The target was UPF0122 protein DXC78_08935 from Bacillota.

Target sequence: MNRLESNVLFDIYGDLLTKRQKEICSLYFEEDFSYTEISEALEISRAAVQDSLKKSMQQLHKYEDIIQYVSKRKRIVSLLKDLDDDKIKEEILSIL

Starting nanobody binder, numbered sequentially: QVQLQESGGGLVQPGGSLRLSCAASGFIISGYAMSWVRQAPGEGREWVSSIRPFSGSTYYADSVKGRFTIARDNVKNTLYLLMDSLKSDDTAVYYCARGLRRTELDSWGQGTQVTVSS

The predicted pose of the binder on its target:
Amino acid sequence: MNRLESNVLFDIYGDLLTKRQKEICSLYFEEDFSYTEISEALEISRAAVQDSLKKSMQQLHKYEDIIQYVSKRKRIVSLLKDLDDDKIKEEILSIL
Amino acid sequence: QVQLQESGGGLVQPGGSLRLSCAASGFIISGYAMSWVRQAPGEGREWVSSIRPFSGSTYYADSVKGRFTIARDNVKNTLYLLMDSLKSDDTAVYYCARGLRRTELDSWGQGTQVTVSS
């Protein structure tokens, strides 16, 4: 599973995770903590950290498999390269 | 093909300001996390700042908090680093990169030199 892709999905869908999952993911993706550092900070086992991140990443990918916001956004932005009207392009980019 | 081109570096006195630019081509920066990283002579690369694509959340190394601001212009497809209150310790080559922090950075520019000296 691509960590860079999972990080993007957390940015979009992270608020749909449970509070605990979001906390662990935030330490991992936003604060760049290792499994060990998260384990120590939250006083849980490294195995629990790993399991929570695995389940969270699976859930984030499930949301994207259903909603496809990232994939559709990338396609729309790619089509904007062909648009000659800079005002319309600016407006679309502002709402994406 | 993904390309990043940094510019805006130069020689500045301590306490001065600079704005670095990073023009992106081959991808749309609003769809990716973007970072600034710097490398002083004889040193390893040091992460400076990042911005997330969707939330727009910004992150800064402790050494630059309150002095540097990361920003982007989605129409110009350009990333910026606004640097204020510059110190001699900020002297480095500054690179923009696609990704967050030191992990999973997958594209780099050629860098722009910032020199802070009296």
């Amino acid at each position: 599973m691509n960590r860079l892709e999972s990080n993007v999905l957390f940015d979009i869908y992270g608020d749909l995770l449970t509070k605990r999952q979001k906390e662990i993911c935030s330490l991992y993706f936003e604060e760049d903590f290792s499994y060990t550092e998260i384990s120590e900070a939250l006083e849980i086992s490294r195995a629990a950290v790993q399991d929570s991140l695995k389940k969270s990443m699976q859930q984030l990918h499930k949301y994207e498999d259903i909603i496809q916001y990232v994939s559709k956004r990338k396609r729309i932005v790619s089509l904007l390269k062909d648009l000659d009207d800079d005002k319309i392009k600016e407006e679309i980019l502002s709402i994406l | 093909q993904v390309q990043l081109q940094e510019s805006g570096g130069g020689l500045v006195q301590p306490g001065g300001s600079l704005r670095l630019s990073c023009a992106a081509s081959g991808f749309i920066i609003s769809g990716y996390a973007m970072s600034w990283v710097r490398q002083a002579p004889g040193e390893g690369r040091e992460w400076v700042s990042s911005i997330r694509p969707f939330s727009g959340s910004t992150y800064y190394a402790d050494s630059v908090k309150g002095r540097f601001t990361i920003a982007r212009d989605n129409v110009k497809n350009t990333l910026y680093l606004l640097m204020d209150s510059l110190k001699s310790d900020d002297t480095a080559v500054y690179y923009c990169a696609r990704g967050l922090r030191r992990t999973e950075l997958d594209s780099w520019g050629q860098g722009t030199q910032v020199t802070v000296s009296s």

All structures and outcomes here are model-based predictions, untested by experiment.

## Design 1: Ile28→Val

For the binder in complex with the target, Ile28→Val in CDR1 was predicted to be affinity-neutral. Neither version could be placed reliably on the target, leaving no contacts to compare. The starting design was kept.

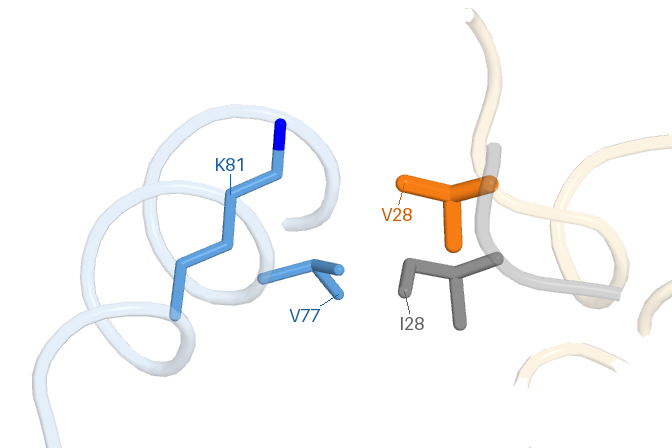
Ile28→Val near target Val77 and Lys81, with the old side chain gray, the new one orange and target residues blue. Here and below, any dashes link polar atoms that lie close in one sampled model; a bond that most other predictions lack is treated as absent in the text.

## Design 2: Ile28→Val + Pro53→Ser + Thr103→Ser

With these mutations, predicted affinity increased greatly over the start. The binder now took a well-defined position: Val28 lay against target Val77, Ser53 in CDR2 grazed target Val8, Asp11 and Arg73, and Ser103 in CDR3 hydrogen-bonded to target Asp32 through both backbone and side chain. Since Val28 alone had been neutral, one or both serines probably mattered. All three mutations were carried forward.

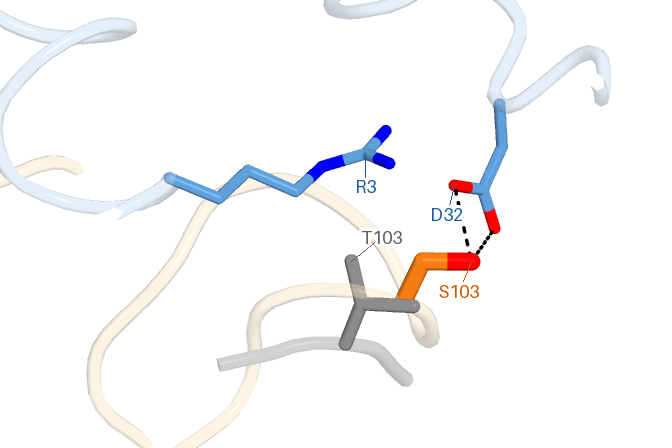
Thr103→Ser beside target Arg3 and Asp32.

## Design 3: Gly31→Pro + Phe54→Leu + Leu100→Ala

This variant was predicted to engage the target far less strongly than the best design so far, and it lacked a reliable placement. Gly31 had skimmed target Val8 and Arg73, Phe54 had nestled against target Asp11, Ile12 and Tyr69, and Leu100 had rested on target Glu30. Smaller side chains may have lost packing, or proline may have strained CDR1.

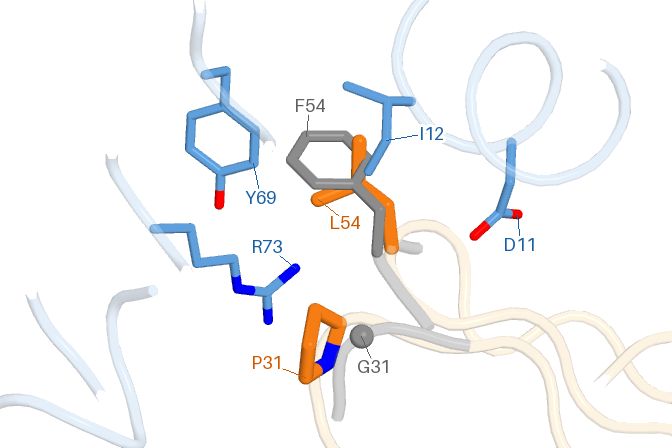
Phe54→Leu and Gly31→Pro with target Asp11, Ile12, Tyr69 and Arg73.

## Design 4: Tyr32→Phe + Arg52→Gly + Ser103→Thr

Introduced together, these mutations were a large setback for predicted binding, and the complex became uncertain. Arg52 had hydrogen-bonded to target Asn7, leaned on target Asp11 and formed a salt bridge with target Glu30. Losing that side chain was a plausible cause, though inseparable from the changes to Tyr32, against target Leu4, and Ser103, at target Asp32.

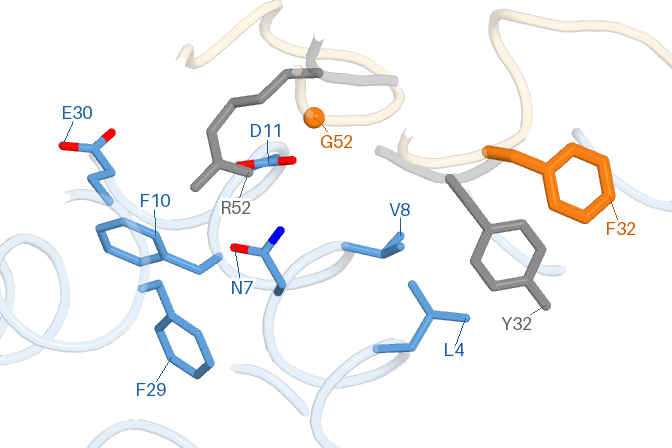
Arg52→Gly and Tyr32→Phe with target Leu4, Asn7, Asp11 and Glu30.

## Design 5: Phe54→Arg

In the modelled complex, Phe54→Arg was strongly affinity-reducing, and no dependable arrangement emerged. The hydrophobic patch around target Ile12 and Tyr69 probably suited an aromatic ring much better than a flexible, charged side chain, even with acidic target Asp11 nearby.

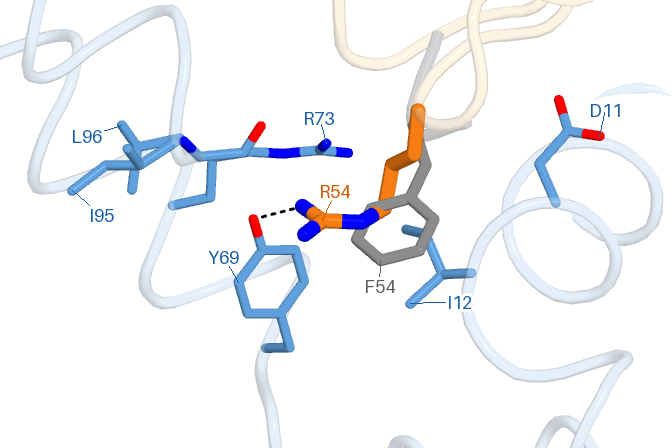
Phe54→Arg among target Asp11, Ile12, Tyr69 and Leu96.

## Design 6: Glu104→Asp

With Glu104→Asp in CDR3, predicted affinity roughly matched the best design so far. The shorter acid kept the hydrogen bond to target Asn7 and contact with target Arg3, but lost the Arg3 salt bridge and packing against target Leu4. Binder Ser103 gained contact with that arginine, perhaps compensating. The mutation was not adopted here.

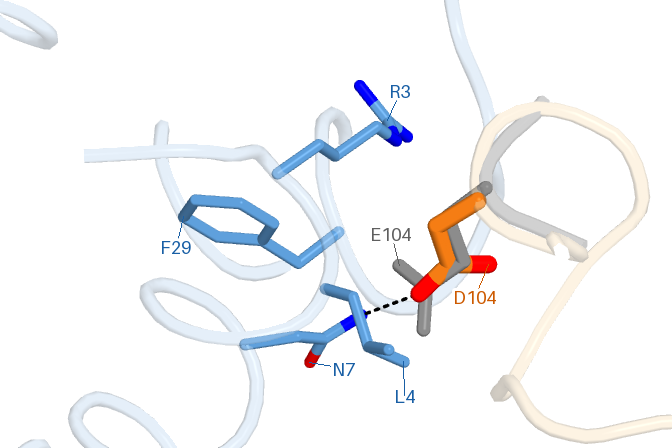
Glu104→Asp beside target Arg3, Leu4 and Asn7.

## Design 7: Gly31→Asn + Arg52→Lys + Ser103→Arg

This variant was expected to engage the target less strongly than the best design so far. It added contacts, including a hydrogen bond from Asn31 to target Arg73 and a salt bridge from Arg103 to target Asp32. Lys52 kept the bridge to target Glu30 but lost arginine's hydrogen bonds to target Asn7, a loss that may have outweighed the gains.

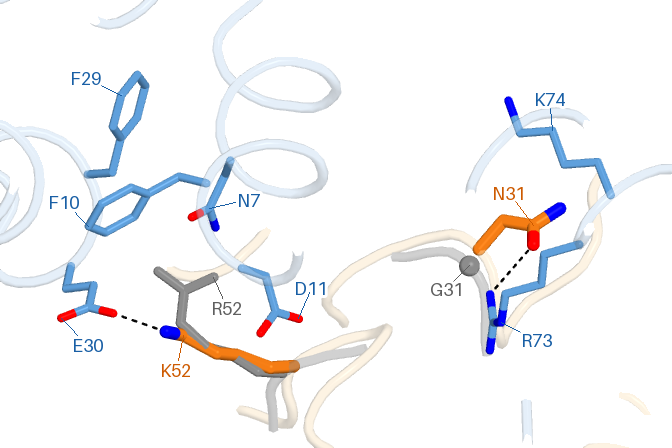
Arg52→Lys and Gly31→Asn with target Asn7, Glu30, Arg73 and Lys74.

## Design 8: Ser30→Glu + Arg101→Gly + Ser103→Lys

This combination was a major setback for computed binding and left the binder's position unresolved. Each replaced residue had made hydrogen bonds: Ser30 through its backbone to target Arg73, Arg101 to the backbone of target Glu30, and Ser103 to target Asp32. No single mutation could be blamed.

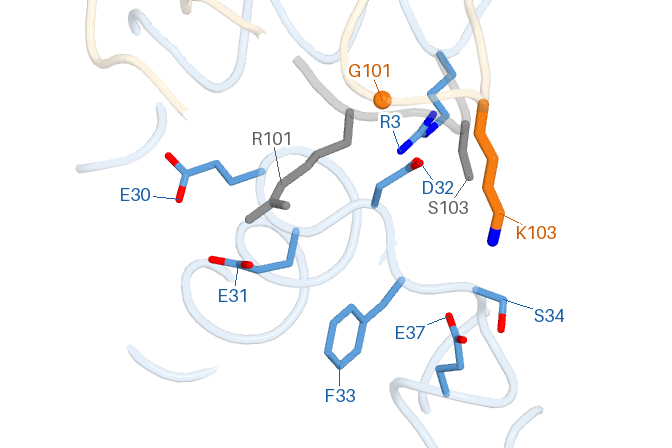
Ser103→Lys and Arg101→Gly with target Glu30, Glu31 and Asp32.

## Design 9: Ser53→Lys

Ser53→Lys was predicted to be a sharply affinity-reducing change, and it gave no trustworthy complex. Serine had only brushed target Val8, Asp11 and Arg73. Light contact need not mean spare room: lysine may have been too long, or repelled by that arginine.

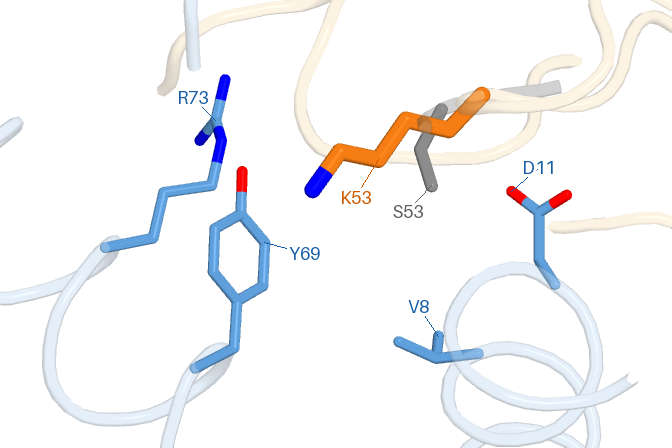
Ser53→Lys near target Val8, Asp11 and Arg73.

## Design 10: Glu104→Trp

With Glu104→Trp, predicted affinity fell far below the best design so far, and the binding geometry was unclear. Tryptophan could not replace the salt bridge to target Arg3, and its bulk may have crowded target Leu4 and Asn7.

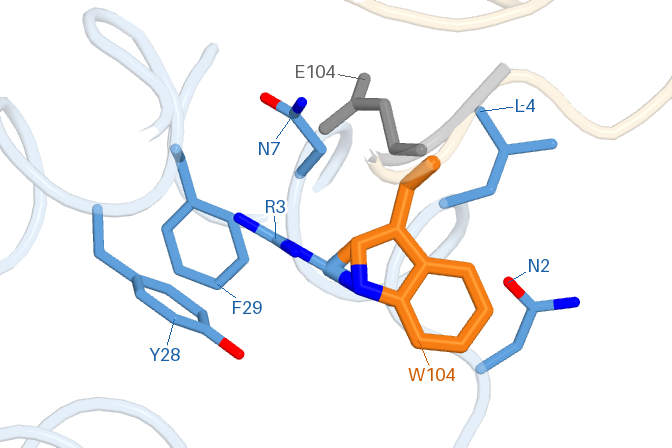
Glu104→Trp beside target Arg3, Leu4 and Asn7.

## Design 11: Gly31→Ile + Phe54→Tyr + Ser55→Asn

As modelled, this variant engaged the target far less strongly than the best design so far, without a settled orientation. Ser55 had hydrogen-bonded to target Asp11 through backbone and side chain, next to the Phe54 contact with target Ile12. Every mutation added bulk, possibly more than this surface could accommodate.

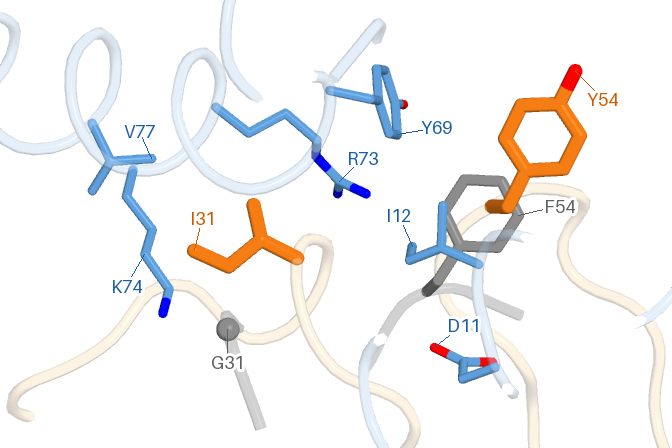
Phe54→Tyr and Gly31→Ile with target Asp11, Ile12, Tyr69 and Arg73.

## Design 12: Glu104→Met

Introduced into this binder, Glu104→Met was a severe setback for predicted binding, leaving its contacts undetermined. Methionine resembles glutamate in size, so the likelier problem was losing the carboxylate that paired with target Arg3 and Asn7.

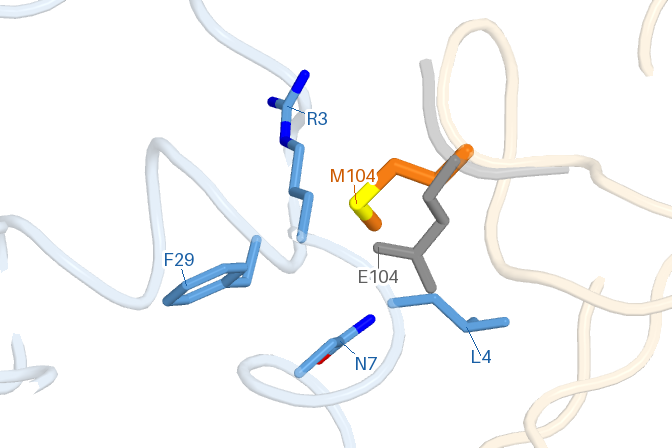
Glu104→Met beside target Arg3, Leu4 and Asn7.

## Design 13: Val28→Met + Arg98→Tyr + Gly99→Ser

Together, these mutations were computed to be strongly affinity-reducing, and the binder could not be positioned with confidence. Val28 had met target Val77, while Arg98 lay against target Leu4 and Gly99 just reached it. The replacements may have disturbed the fit at either hydrophobic spot.

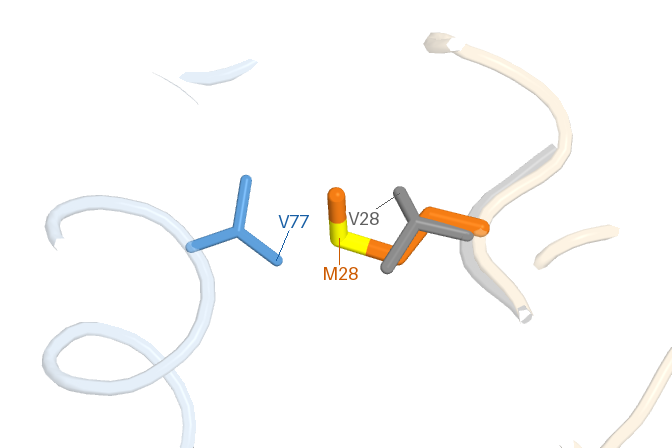
Val28→Met near target Val77, overlaid on the earlier design's pose.

## Design 14: Ile29→Phe + Gly31→Asp + Glu104→Asp

With this set, predicted affinity increased relative to the best design so far. Asp31 formed a salt bridge with target Arg73, while Asp104 gave up the bridge to target Arg3 but still hydrogen-bonded to target Asn7. Tyr32 gained contact with target Val8, and Asp106 replaced Arg98 against target Leu4. Position 29 made no lasting target contact before or after. Credit could not be divided, and all three mutations were carried forward.

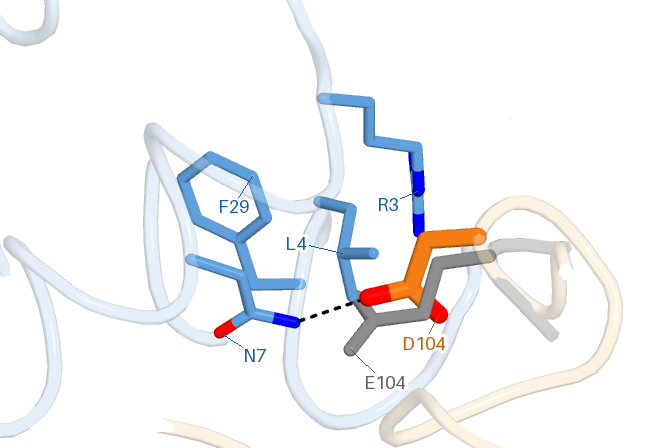
Glu104→Asp with target Arg3, Leu4 and Asn7.

## Design 15: Ser103→Asp

The Ser103→Asp variant was predicted to engage the target less strongly than the best design so far. Serine's hydrogen bond to target Asp32 gave way to two neighbouring negative charges, which probably repelled each other. Binder Asp106 also lost contact with target Leu4.

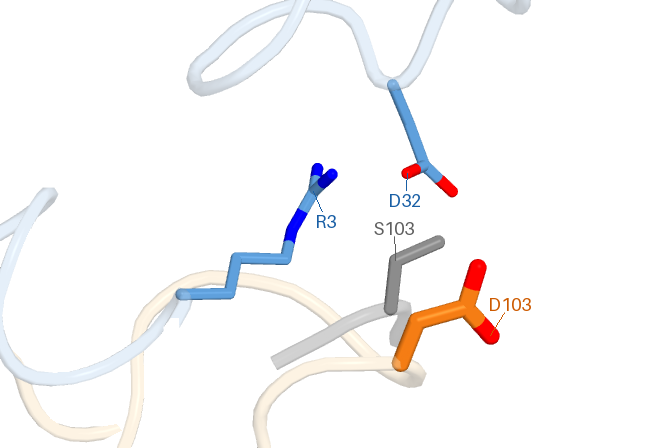
Ser103→Asp beside target Arg3 and Asp32.

## Design 16: Asp31→Gly

Introduced alone, Asp31→Gly was an improvement for predicted binding and was carried forward. Target Arg73 lost both its salt bridge to Asp31 and its hydrogen bond to the Ser30 backbone, while binder framework residue Val75 gained contact with target Asp86. These contacts did not readily explain the result, though glycine may have relaxed CDR1. In hindsight, Design 14 probably benefited from Phe29, alone or with Asp104.

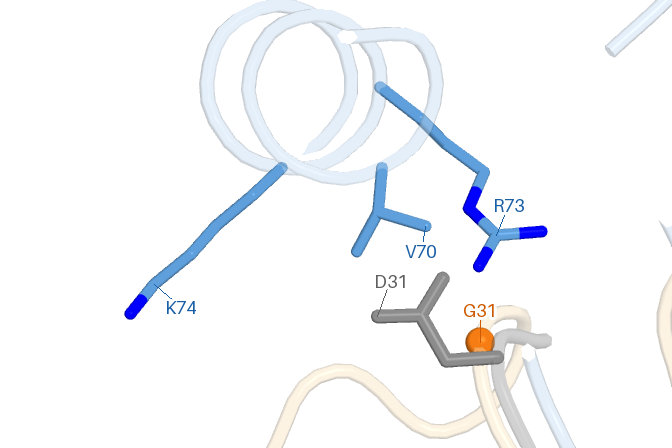
Asp31→Gly near target Val70, Arg73 and Lys74.

## Design 17: Ser55→Ile + Leu100→Ile + Arg101→Tyr

In the prediction, this combination was heavily affinity-reducing and yielded no credible placement. Ile55 lacked the hydroxyl that had bonded to target Asp11. Leu100 had contacted target Asn7 and Glu30, and Arg101 had lain along target Glu30, Glu31 and Asp32, so altered branching or lost positive charge may also have contributed.

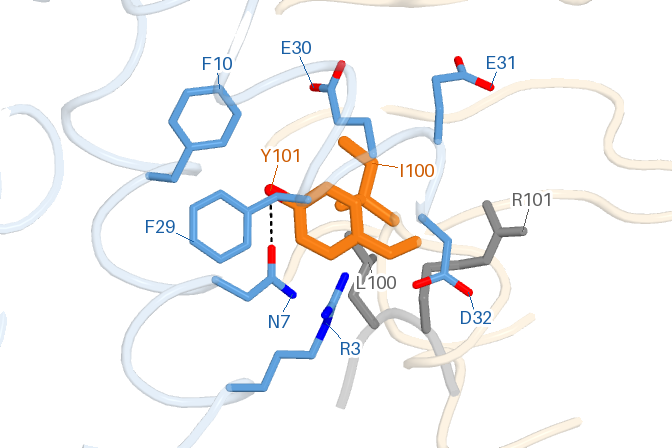
Arg101→Tyr and Leu100→Ile with target Asn7, Glu30, Glu31 and Asp32.

## Design 18: Gly99→Asn

With Gly99→Asn, expected affinity decreased steeply from the best design so far, and the complex was poorly defined. Glycine had only grazed target Leu4. There may have been no room for a side chain, or CDR3 may have needed glycine's backbone freedom.

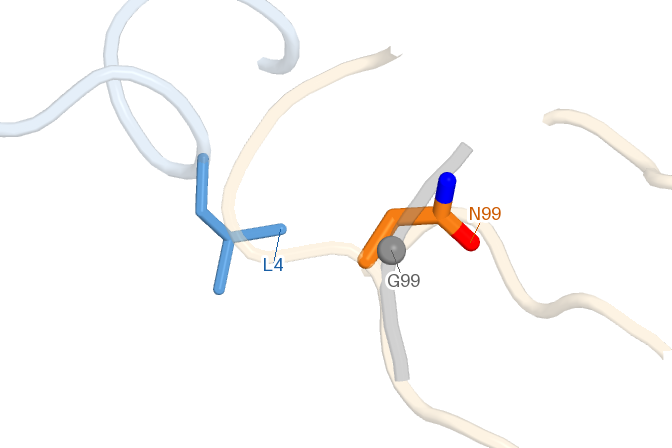
Gly99→Asn near target Leu4, overlaid on the earlier design's pose.

## Design 19: Asp104→Tyr

The Asp104→Tyr variant was computed to engage the target far less strongly than the best design so far, with its position in doubt. Aspartate had fitted against target Arg3 and Leu4 and hydrogen-bonded to target Asn7. Like tryptophan and methionine, tyrosine removed the negative charge, suggesting that this site preferred an acid.

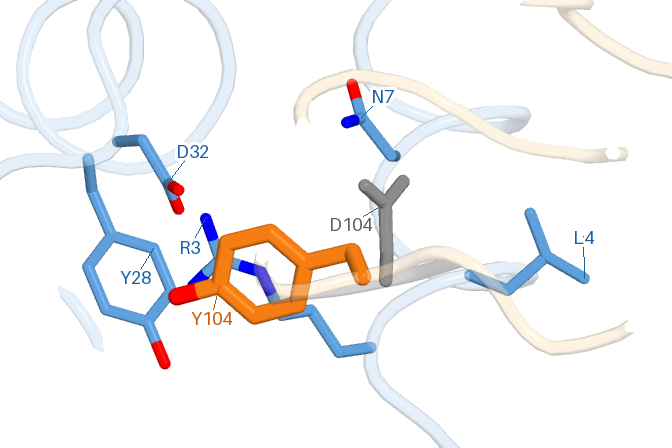
Asp104→Tyr near target Arg3, Leu4 and Asn7, overlaid on the earlier design's pose.

## The final design

Design 16 ranked best overall, with predicted binding far better than the start. It carried Ile28→Val + Ile29→Phe + Pro53→Ser + Thr103→Ser + Glu104→Asp.

Final sequence: QVQLQESGGGLVQPGGSLRLSCAASGFVFSGYAMSWVRQAPGEGREWVSSIRSFSGSTYYADSVKGRFTIARDNVKNTLYLLMDSLKSDDTAVYYCARGLRRSDLDSWGQGTQVTVSS

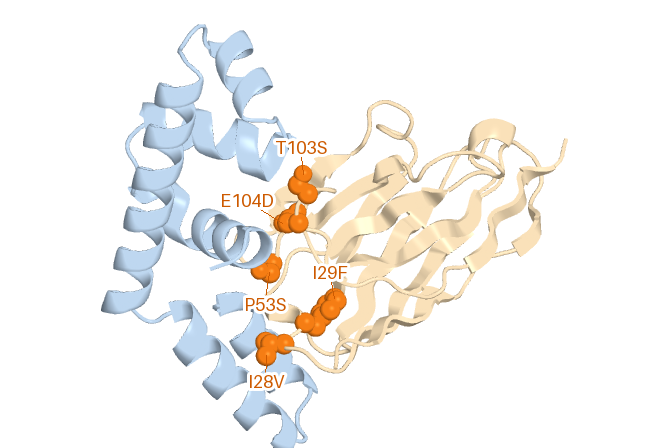
The final complex, with the target pale blue, the binder pale orange and side chains differing from the start as orange spheres.

In CDR2, the predictions favored Arg52 linking target Asn7 and Glu30, a hydrophobic Phe54 against target Ile12, Tyr69 and Leu96, and small serines at 53 and 55 beside target Asp11.

In CDR3, they favored Leu100, positive Arg101 and hydrogen-bonding Ser103 along the target's acidic stretch from Glu30 to Asp32, plus either acid at 104 facing target Arg3 and Asn7. CDR1 supplied packing, with Val28 on target Val77 and Tyr32 on target Leu4 and Val8. Evidence was firmest at binder positions 31, 53, 54, 99, 103 and 104, where single mutations changed the outcome.

The predictions argued against lysine at 53, arginine at 54, an acid at 103 and large uncharged residues at 104. They favored leaving glycine at 99 and at 31, even though a side chain at 31 could add a salt bridge.